Some protein surfaces offer a binder one kind of chemistry. This one mixes several. Two kinds of greasy patch sit side by side: helix residues such as Phe61, Leu70, Ile90 and Val94, and strand residues such as Leu73 and Phe75. Among them lie small alanines, the charged residues Arg80 and Asp87, and a polar loop at Asn77 to Thr79. A binder has to bury oily side chains here without leaving polar groups unsatisfied, and it has to fit closely where the target's own side chains are short.

The target is a DUF4325 domain-containing protein from a Chloroflexota bacterium, and the stretch used may be one domain of it. The binder is a nanobody, a single antibody domain whose three loops, CDR1 to CDR3, usually do most of the gripping. Residues are numbered straight along each chain, not by an antibody scheme. Every structure and every binding outcome described here is computed: a model's prediction, not a laboratory measurement.

Target sequence: MDIALQAEPLYKDGSRSAGAQFAARLMAYLSESPDNRVVIDFSGVRTLGTGFADEAFGRLFLRLGAATFLSQLTFSNATRTVAASIDRAITMRVDSGASPEQFNNKVDS

Starting nanobody: QVQLVESGGALVQPGGSLRLSCAASGFTDYIFLMRWYRQAPGKEREWVAGMIRLTGVPSYEDSVKGRFTISRDDARNTVYLQMNSLKPEDTAVYYCNVFSSNNYWGQGTQVTVSS

Predicted structure:
Amino acid sequence: MDIALQAEPLYKDGSRSAGAQFAARLMAYLSESPDNRVVIDFSGVRTLGTGFADEAFGRLFLRLGAATFLSQLTFSNATRTVAASIDRAITMRVDSGASPEQFNNKVDS
Amino acid sequence: QVQLVESGGALVQPGGSLRLSCAASGFTDYIFLMRWYRQAPGKEREWVAGMIRLTGVPSYEDSVKGRFTISRDDARNTVYLQMNSLKPEDTAVYYCNVFSSNNYWGQGTQVTVSS
């Protein structure tokens, strides 16, 4: 599955709720088979909103687990700012000790 | 110019150990992901181990858990894979992968485990 993020309606929405929906779509696909792969192309994406990044990638990392995330998800064409945003979103979730039940739709904007 | 150079691949007996190194140079951008892959003859390249820069939390494919350890030296921009209790099925070309602005791959280092 190849995703051009700039063209994605959920990215264009950019809200925390849209990030959560994006993560749910990816998790459903990636969890079906260890052979499923997603490539996310960040061409044209200059920034990620904090809430979107938290839900789309931070939450996704916790739900998939590190092994699935690192083996089945690939990124391309990210700016330094975008890559750092994703890394920070994951780190905040990992440092908080968050679990699936702590995924309570808090608004961060 | 960005370069990744893997080293440490060798021929080793079953039960032996090897340490692979991946030296990254020419990076001025933020390195986000550091990963090891391997490709056995006649098989597709598969993910072995990885870590995310800021968390530093390592993760492993099931078949190598408890035997392989990924680590890094940020001062030298080097990623390591310590491989213990090697088995014939670990025989492969091992590739370093780093994601920054894009994916970068090394040329690979051959690991052969046979008696």

Each trial changes the incumbent, the best design so far. The starting design is the first incumbent, and its modelled placement on the target is too uncertain for its contacts to be read.

Trial 1 is R35W, in CDR1. Versus the incumbent, the R35W variant is probably the weaker binder, so the start stays. The mutation swaps a long, positively charged side chain for a broad aromatic one. Neither version has a placement firm enough to show what residue 35 touches, so the contacts offer no explanation.

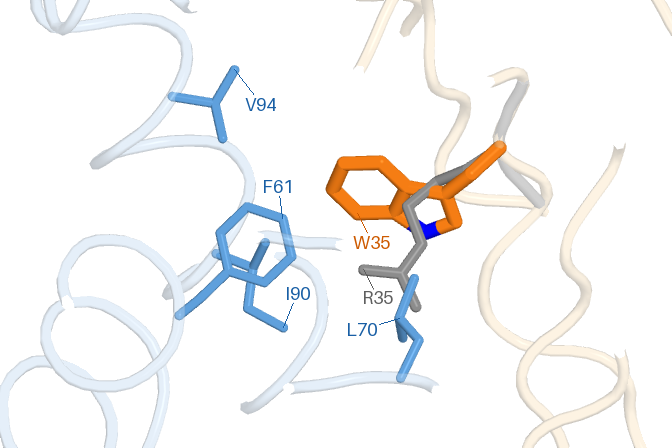
Close-up of R35W, with the old side chain gray, the new one orange, and the target's Phe61, Leu70, Ile90 and Val94 blue. The close-ups each come from a single predicted structure, whose polar contacts are dashed; the text follows the consensus of the predictions, so the two can differ.

Trial 2 is G50Y, in CDR2. The mutation is predicted to weaken affinity for the target, and the start remains the incumbent. Glycine has no side chain, while tyrosine brings a large aromatic ring with a hydroxyl. That bulk may be unwelcome, but with no reliable placement before or after, this is only a guess.

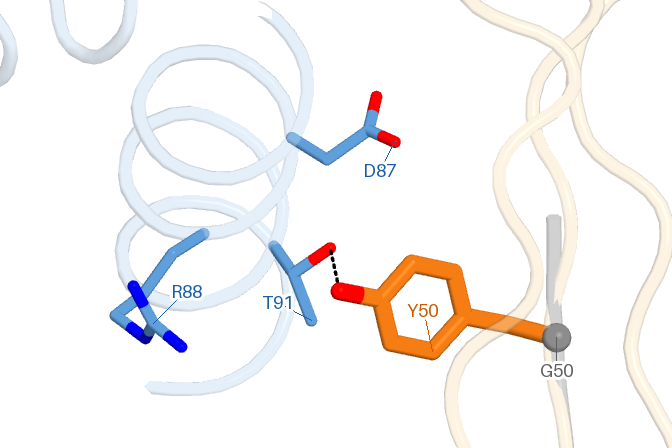
Close-up of G50Y beside the target's Asp87, Arg88 and Thr91.

Trial 3 is F32V, in CDR1. In silico, the variant's affinity declines relative to the incumbent, and the start is kept again. Valine is still hydrophobic but much smaller than phenylalanine and not aromatic. Lost greasy surface could be the cost, though once more the models show no dependable contacts to confirm it.

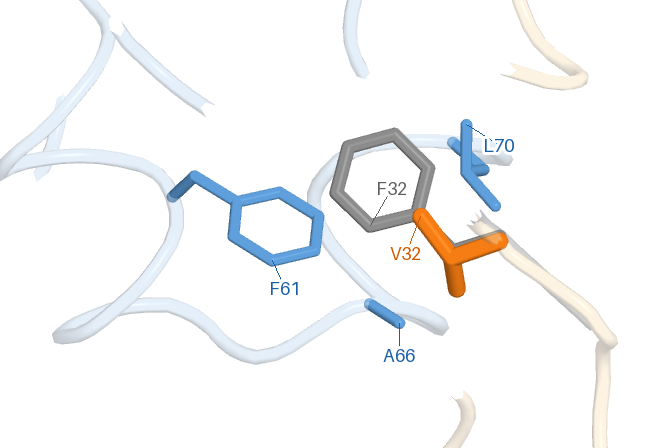
Close-up of F32V near the target's Phe61, Ala66 and Leu70.

Trial 4 is L54S, in CDR2. Probably, the mutation leaves the binder binding the target much more tightly, and L54S becomes the incumbent. The interface can now be read: Ser54 hydrogen-bonds to the target's Asp87 and Thr91. Leucine's side chain cannot form such bonds, so a likely reason for the large predicted gain is that a polar residue now faces polar partners.

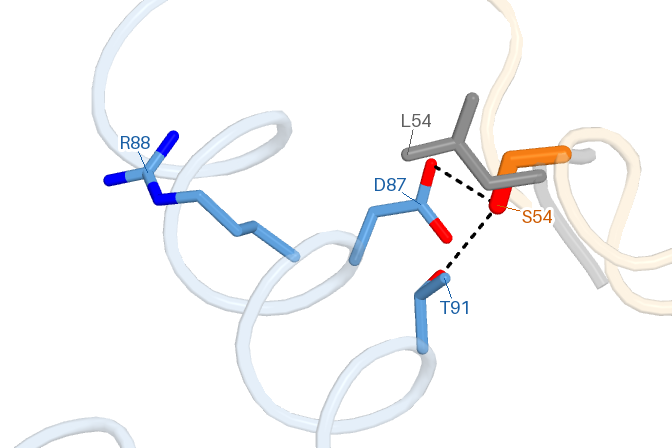
Close-up of L54S with the target's Asp87, Arg88 and Thr91.

Trial 5 is S59L, at the end of CDR2. S59L in the binder: likely a far poorer binder than the incumbent, which stays. Ser59 rests against the target's Ala66 and hydrogen-bonds to the backbone of Ala67. Leu59 keeps Ala66 and adds Leu70, but the hydrogen bond goes. Elsewhere, the binder's Arg35 loses its hydrogen bond to the backbone of Leu73, and Phe99 loses Ser76. The larger, nonpolar side chain probably disturbs a close fit.

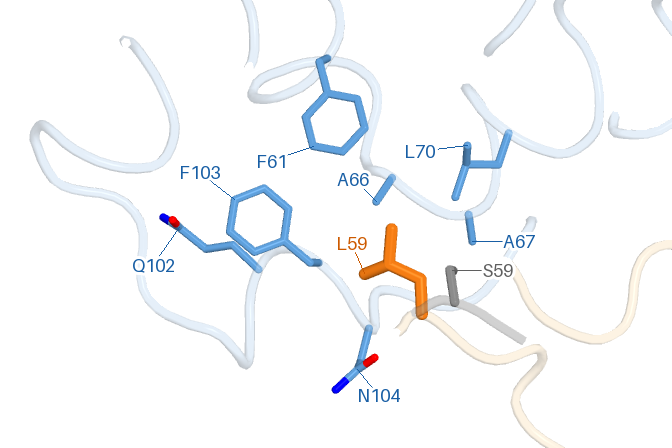
Close-up of S59L against the target's Phe61, Ala66, Ala67 and Leu70.

Trial 6 is N103R, in CDR3. Versus the incumbent, the N103R variant is probably a much weaker binder, and it is dropped. The side chain of Asn103 hydrogen-bonds to the backbone of the target's Phe75. With arginine, which is longer and charged, the model no longer settles on a clear placement. Losing that hydrogen bond is a plausible part of the cost.

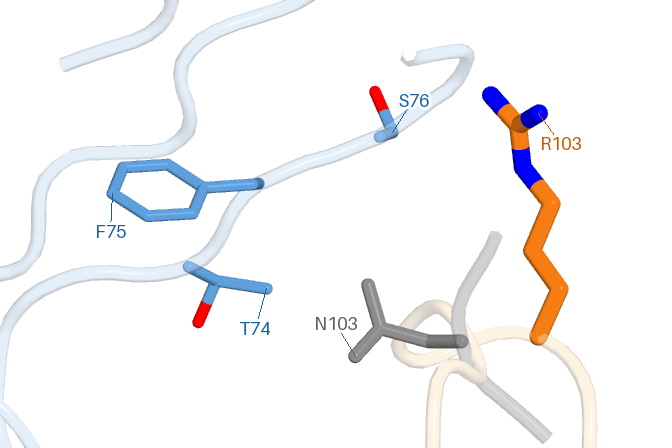
Close-up of N103R by the target's Thr74, Phe75 and Ser76.

Trial 7 is N102R, the neighboring CDR3 position. The mutation is predicted to leave affinity for the target about as it is, so the incumbent is not replaced. Asn102 hydrogen-bonds to both the side chain and the backbone of the target's Asn77. Arg102 holds no lasting contact with the target, while the binder's Ser59 gains packing against Ala67. The contacts alone don't show why losing two hydrogen bonds costs so little.

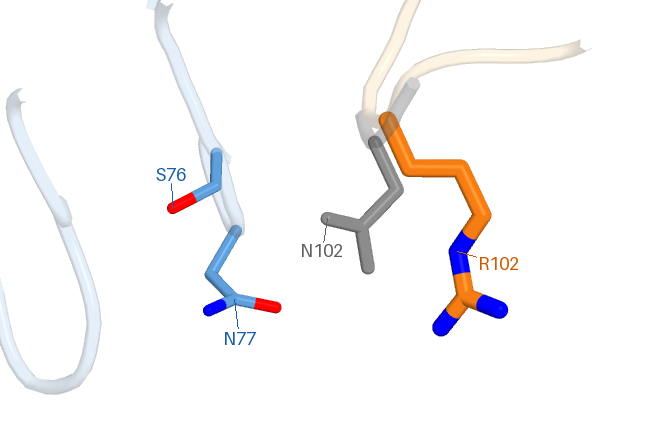
Close-up of N102R with the target's Ser76 and Asn77.

Trial 8 is F99M, in CDR3. In silico, the variant's affinity declines sharply relative to the incumbent, which is retained. Phe99 lies against the target's Phe75, Ser76 and Ala78. Met99 reaches only Thr74 and Phe75, and the binder's Arg35 and Ile52 also lose contacts, with the backbone of Leu73 and with Ile90. Methionine is hydrophobic but lacks the aromatic ring, which may be what holds this part of the interface together.

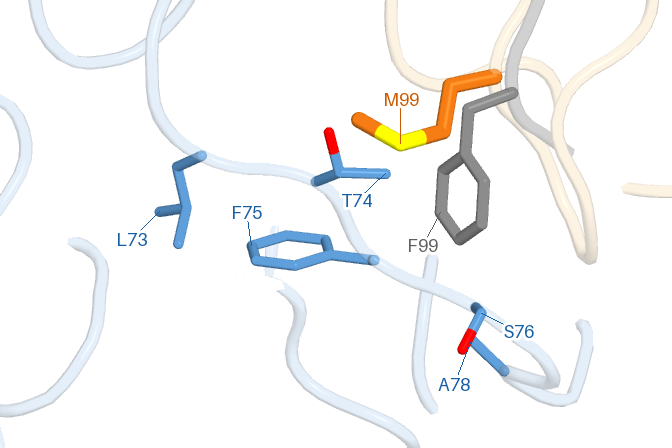
Close-up of F99M among the target's Leu73, Thr74, Phe75, Ser76 and Ala78.

Trial 9 is S54H, back at the CDR2 position of trial 4. Probably, the mutation leaves the binder binding the target less tightly, so Ser54 stays. His54 packs against Thr91 but makes neither of serine's hydrogen bonds, to Asp87 and Thr91. Phe99 also loses its contacts with Ser76 and Ala78. Histidine is polar too, so polarity alone doesn't seem to be enough; its greater size may matter.

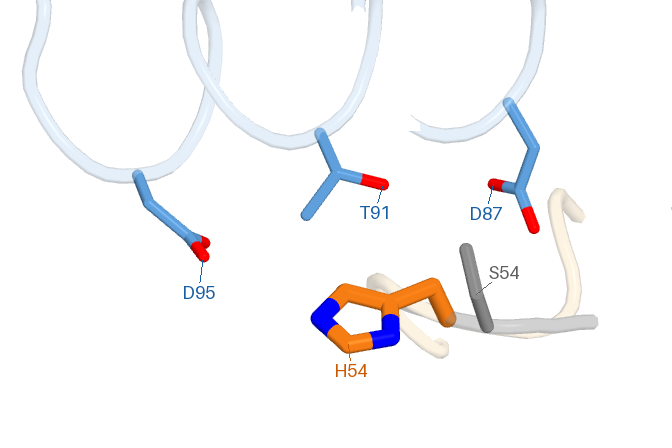
Close-up of S54H with the target's Asp87, Thr91 and Asp95.

Trial 10 is F32P, in CDR1. F32P in the binder: likely on par with the incumbent, which is kept. Phe32 spreads over the target's Phe75, Ile86, Asp87 and Ile90, whereas Pro32 touches only Asp87. Other binder residues shift: Ile52 trades Ile90 for Leu70, Ser54 packs on Thr91, and Phe99 swaps Ser76 for Ala83. These new contacts may make up for the lost aromatic surface.

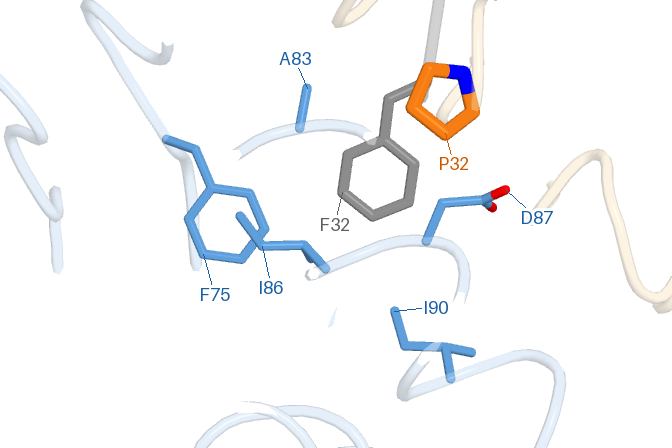
Close-up of F32P near the target's Phe75, Ala83, Ile86, Asp87 and Ile90.

Trial 11 is G50E, in CDR2. Versus the incumbent, the G50E variant is probably a far weaker binder, and Gly50 remains. Glycine makes only slight contact with the target's Leu70. Once glutamate is there, the model finds no dependable placement. A likely reason is that a larger, negatively charged side chain is a poor neighbor for a greasy leucine.

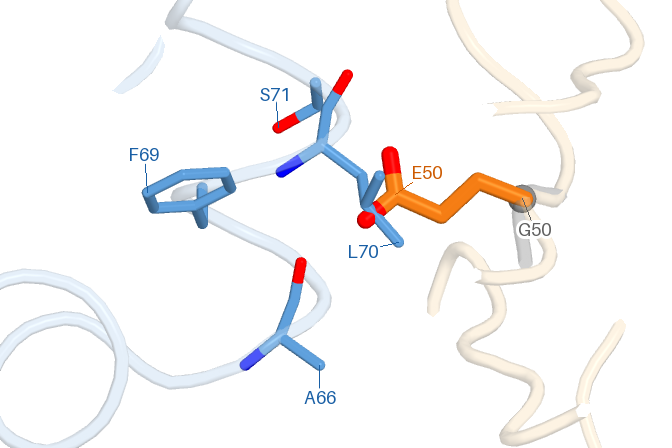
Close-up of G50E beside the target's Ala66, Phe69, Leu70 and Ser71.

Trial 12 is I52L, also in CDR2. The mutation is predicted to weaken affinity for the target severely, so the incumbent holds. Ile52 packs against the target's Phe61 and Ile90; with Leu52, the placement becomes too uncertain to read. The two side chains are equally greasy and contain the same atoms, differing only in where they branch. Shape may therefore matter here, but no contacts are left to test that idea.

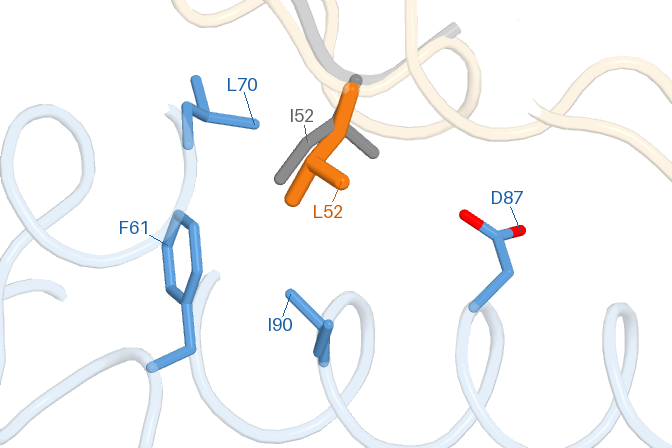
Close-up of I52L with the target's Phe61, Leu70, Asp87 and Ile90.

Trial 13 is N102Q, in CDR3. In silico, the variant's affinity improves over the incumbent, and N102Q is carried forward alongside L54S. Gln102 keeps a hydrogen bond to Asn77 and now packs on it as well, though the bond to that residue's backbone is gone. Glutamine has the same amide group as asparagine on a longer chain, which may let it do both jobs. The binder's Leu33 also gains Leu70, while Ser59 exchanges its hydrogen bond to Ala67 for packing.

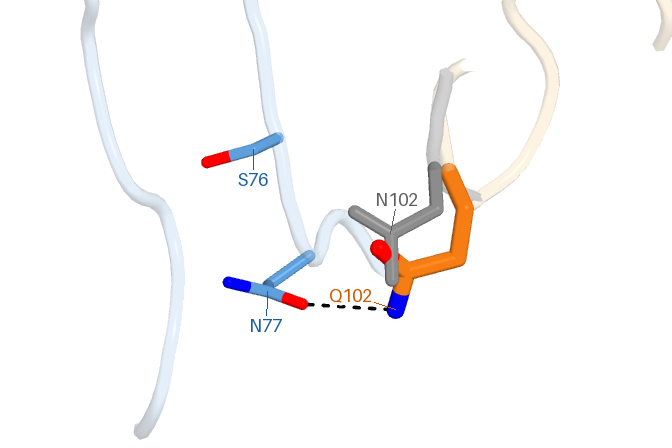
Close-up of N102Q by the target's Ser76 and Asn77.

Trial 14 is S59T, in CDR2. Probably, the mutation leaves the binder binding the target far less tightly, and Ser59 stays. Serine and threonine both pack on the target's Ala66 and Ala67, so the listed contacts don't explain the large drop. Threonine is slightly bigger, and a lack of spare room is one possibility.

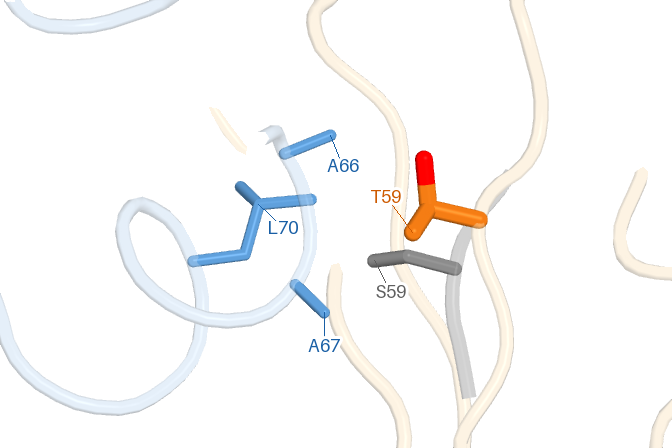
Close-up of S59T against the target's Ala66, Ala67 and Leu70.

Trial 15 is T55H, in CDR2. T55H in the binder: likely a poorer binder than the incumbent, which is unchanged. Thr55 packs on the target's Thr91 and Val94. His55 loses Val94 and makes only marginal contact with Thr91, although the binder's Ser54 gains packing there. The bulkier ring appears to suit this spot less well than compact threonine.

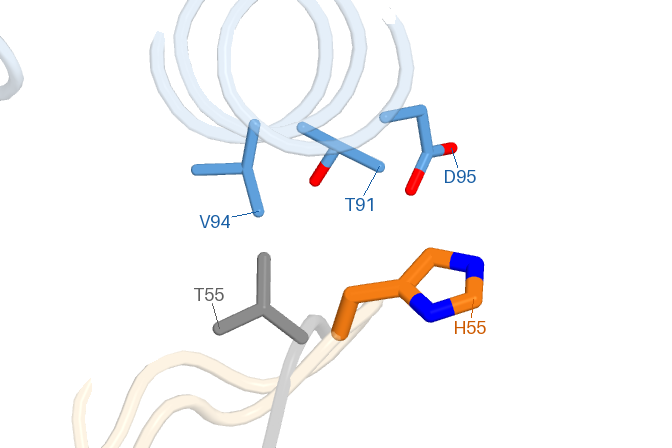
Close-up of T55H with the target's Thr91, Val94 and Asp95.

Trial 16 is S59Q, in CDR2. Versus the incumbent, the S59Q variant is probably a much weaker binder, and it goes no further. Gln59 keeps Ala66 but exchanges Ala67 for Leu70. Glutamine is polar, as serine is, so its greater length is the likelier problem.

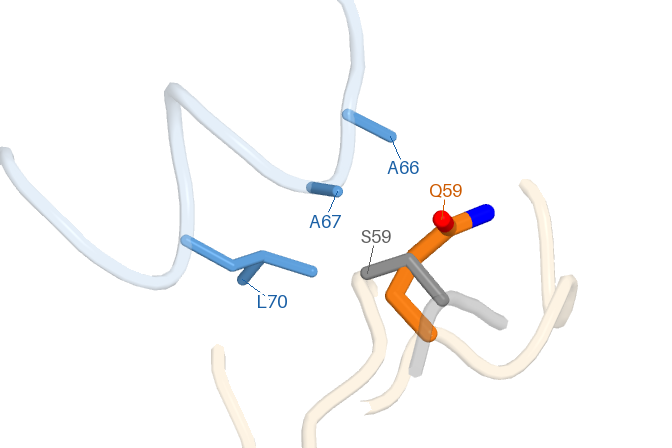
Close-up of S59Q near the target's Ala66, Ala67 and Leu70.

Trial 17 is N103P, in CDR3. The mutation is predicted to weaken affinity for the target, so Asn103 is retained. Its hydrogen bond to the backbone of Phe75 disappears, since proline's side chain has no polar group to make one. Pro103 packs on Ser76 instead. Gln102 gains a hydrogen bond to the backbone of Asn77, but Leu33 loses Leu70.

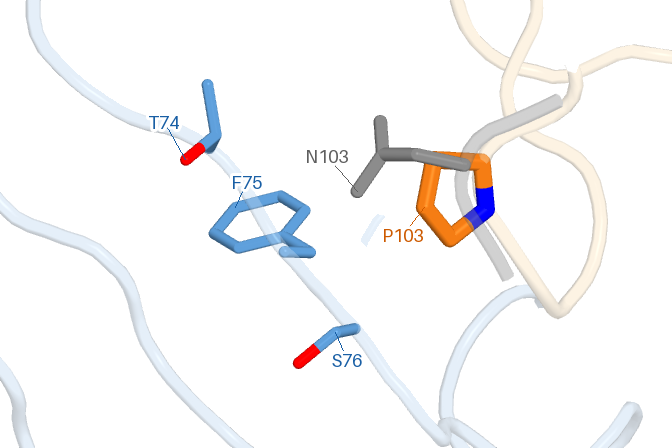
Close-up of N103P with the target's Thr74, Phe75 and Ser76.

Trial 18 is S101T, in CDR3. In silico, the variant's affinity improves over the incumbent, and S101T is adopted. Residue 101 keeps its backbone-to-backbone hydrogen bonds with the target's Asn77 and Ala78. What changes is the side chain: Thr101 now packs on Ala78, Thr79 and Arg80. Threonine's extra methyl group probably supplies that added surface.

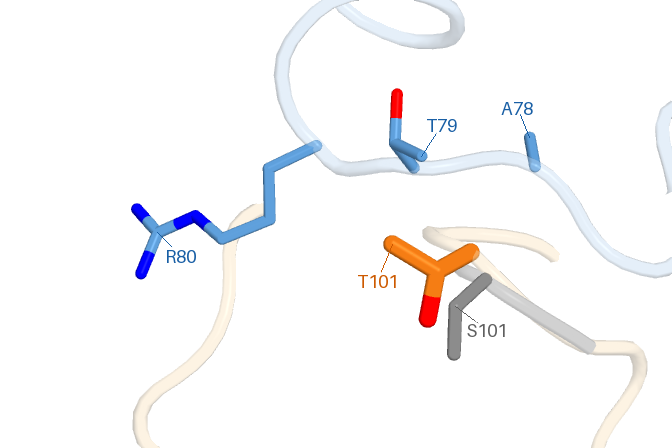
Close-up of S101T beside the target's Ala78, Thr79 and Arg80.

The overall best is therefore the start with L54S/S101T/N102Q, predicted to bind far better than the start itself, with a confidently modelled interface.

Final nanobody: QVQLVESGGALVQPGGSLRLSCAASGFTDYIFLMRWYRQAPGKEREWVAGMIRSTGVPSYEDSVKGRFTISRDDARNTVYLQMNSLKPEDTAVYYCNVFSTQNYWGQGTQVTVSS

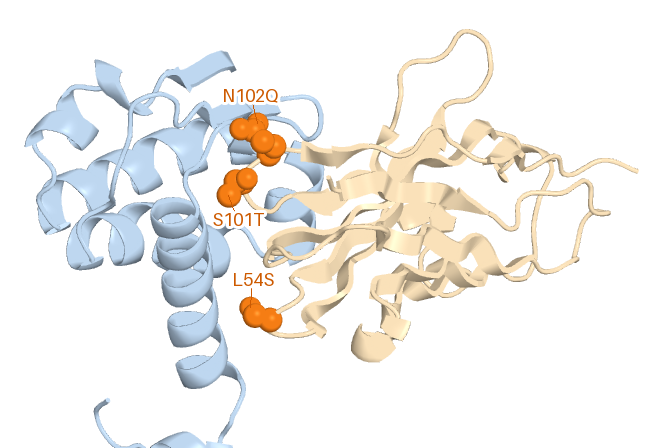
The whole final complex, with the target pale blue, the binder pale orange, and the side chains that differ from the start shown as orange spheres.

What does this target want from a binder? The predictions favor a greasy core with polar contacts around it. In the final model, Leu33, Trp47, Ile52 and Phe99 cover hydrophobic target residues, among them Phe61, Leu70, Phe75 and Ile90. Keep the aromatic ring at 99 and isoleucine at 52: even methionine and leucine, greasy as they are, are predicted to cost a great deal. Position 32 is less clear, as valine scores worse in the poorly placed start while proline roughly matches phenylalanine later.

Position 54 favors a small side chain that hydrogen-bonds to Asp87 and Thr91; leucine and histidine both fare worse. Position 55 favors compact threonine over histidine. Position 59 favors serine against Ala66 and Ala67, as every larger replacement tried there looks far worse. Position 50 favors glycine over tyrosine or glutamate.

In CDR3, position 103 calls for asparagine, which reaches the backbone of Phe75. Position 102 does best with glutamine on Asn77, though arginine's even showing warns against treating asparagine's hydrogen bonds there as essential. At 101, threonine adds packing while the backbone pairing stays.

Arg35 hydrogen-bonds to the backbone of Leu70 and Leu73, and the one replacement tried, tryptophan, looks worse. Asp29 forms a salt bridge with Arg80, and Tyr30 hydrogen-bonds to Asp87; neither has been varied, so their importance is inferred from the model alone. Above all, the predictions favor avoiding added bulk at 50 and 59, and keeping the polar contacts at 54 and 103.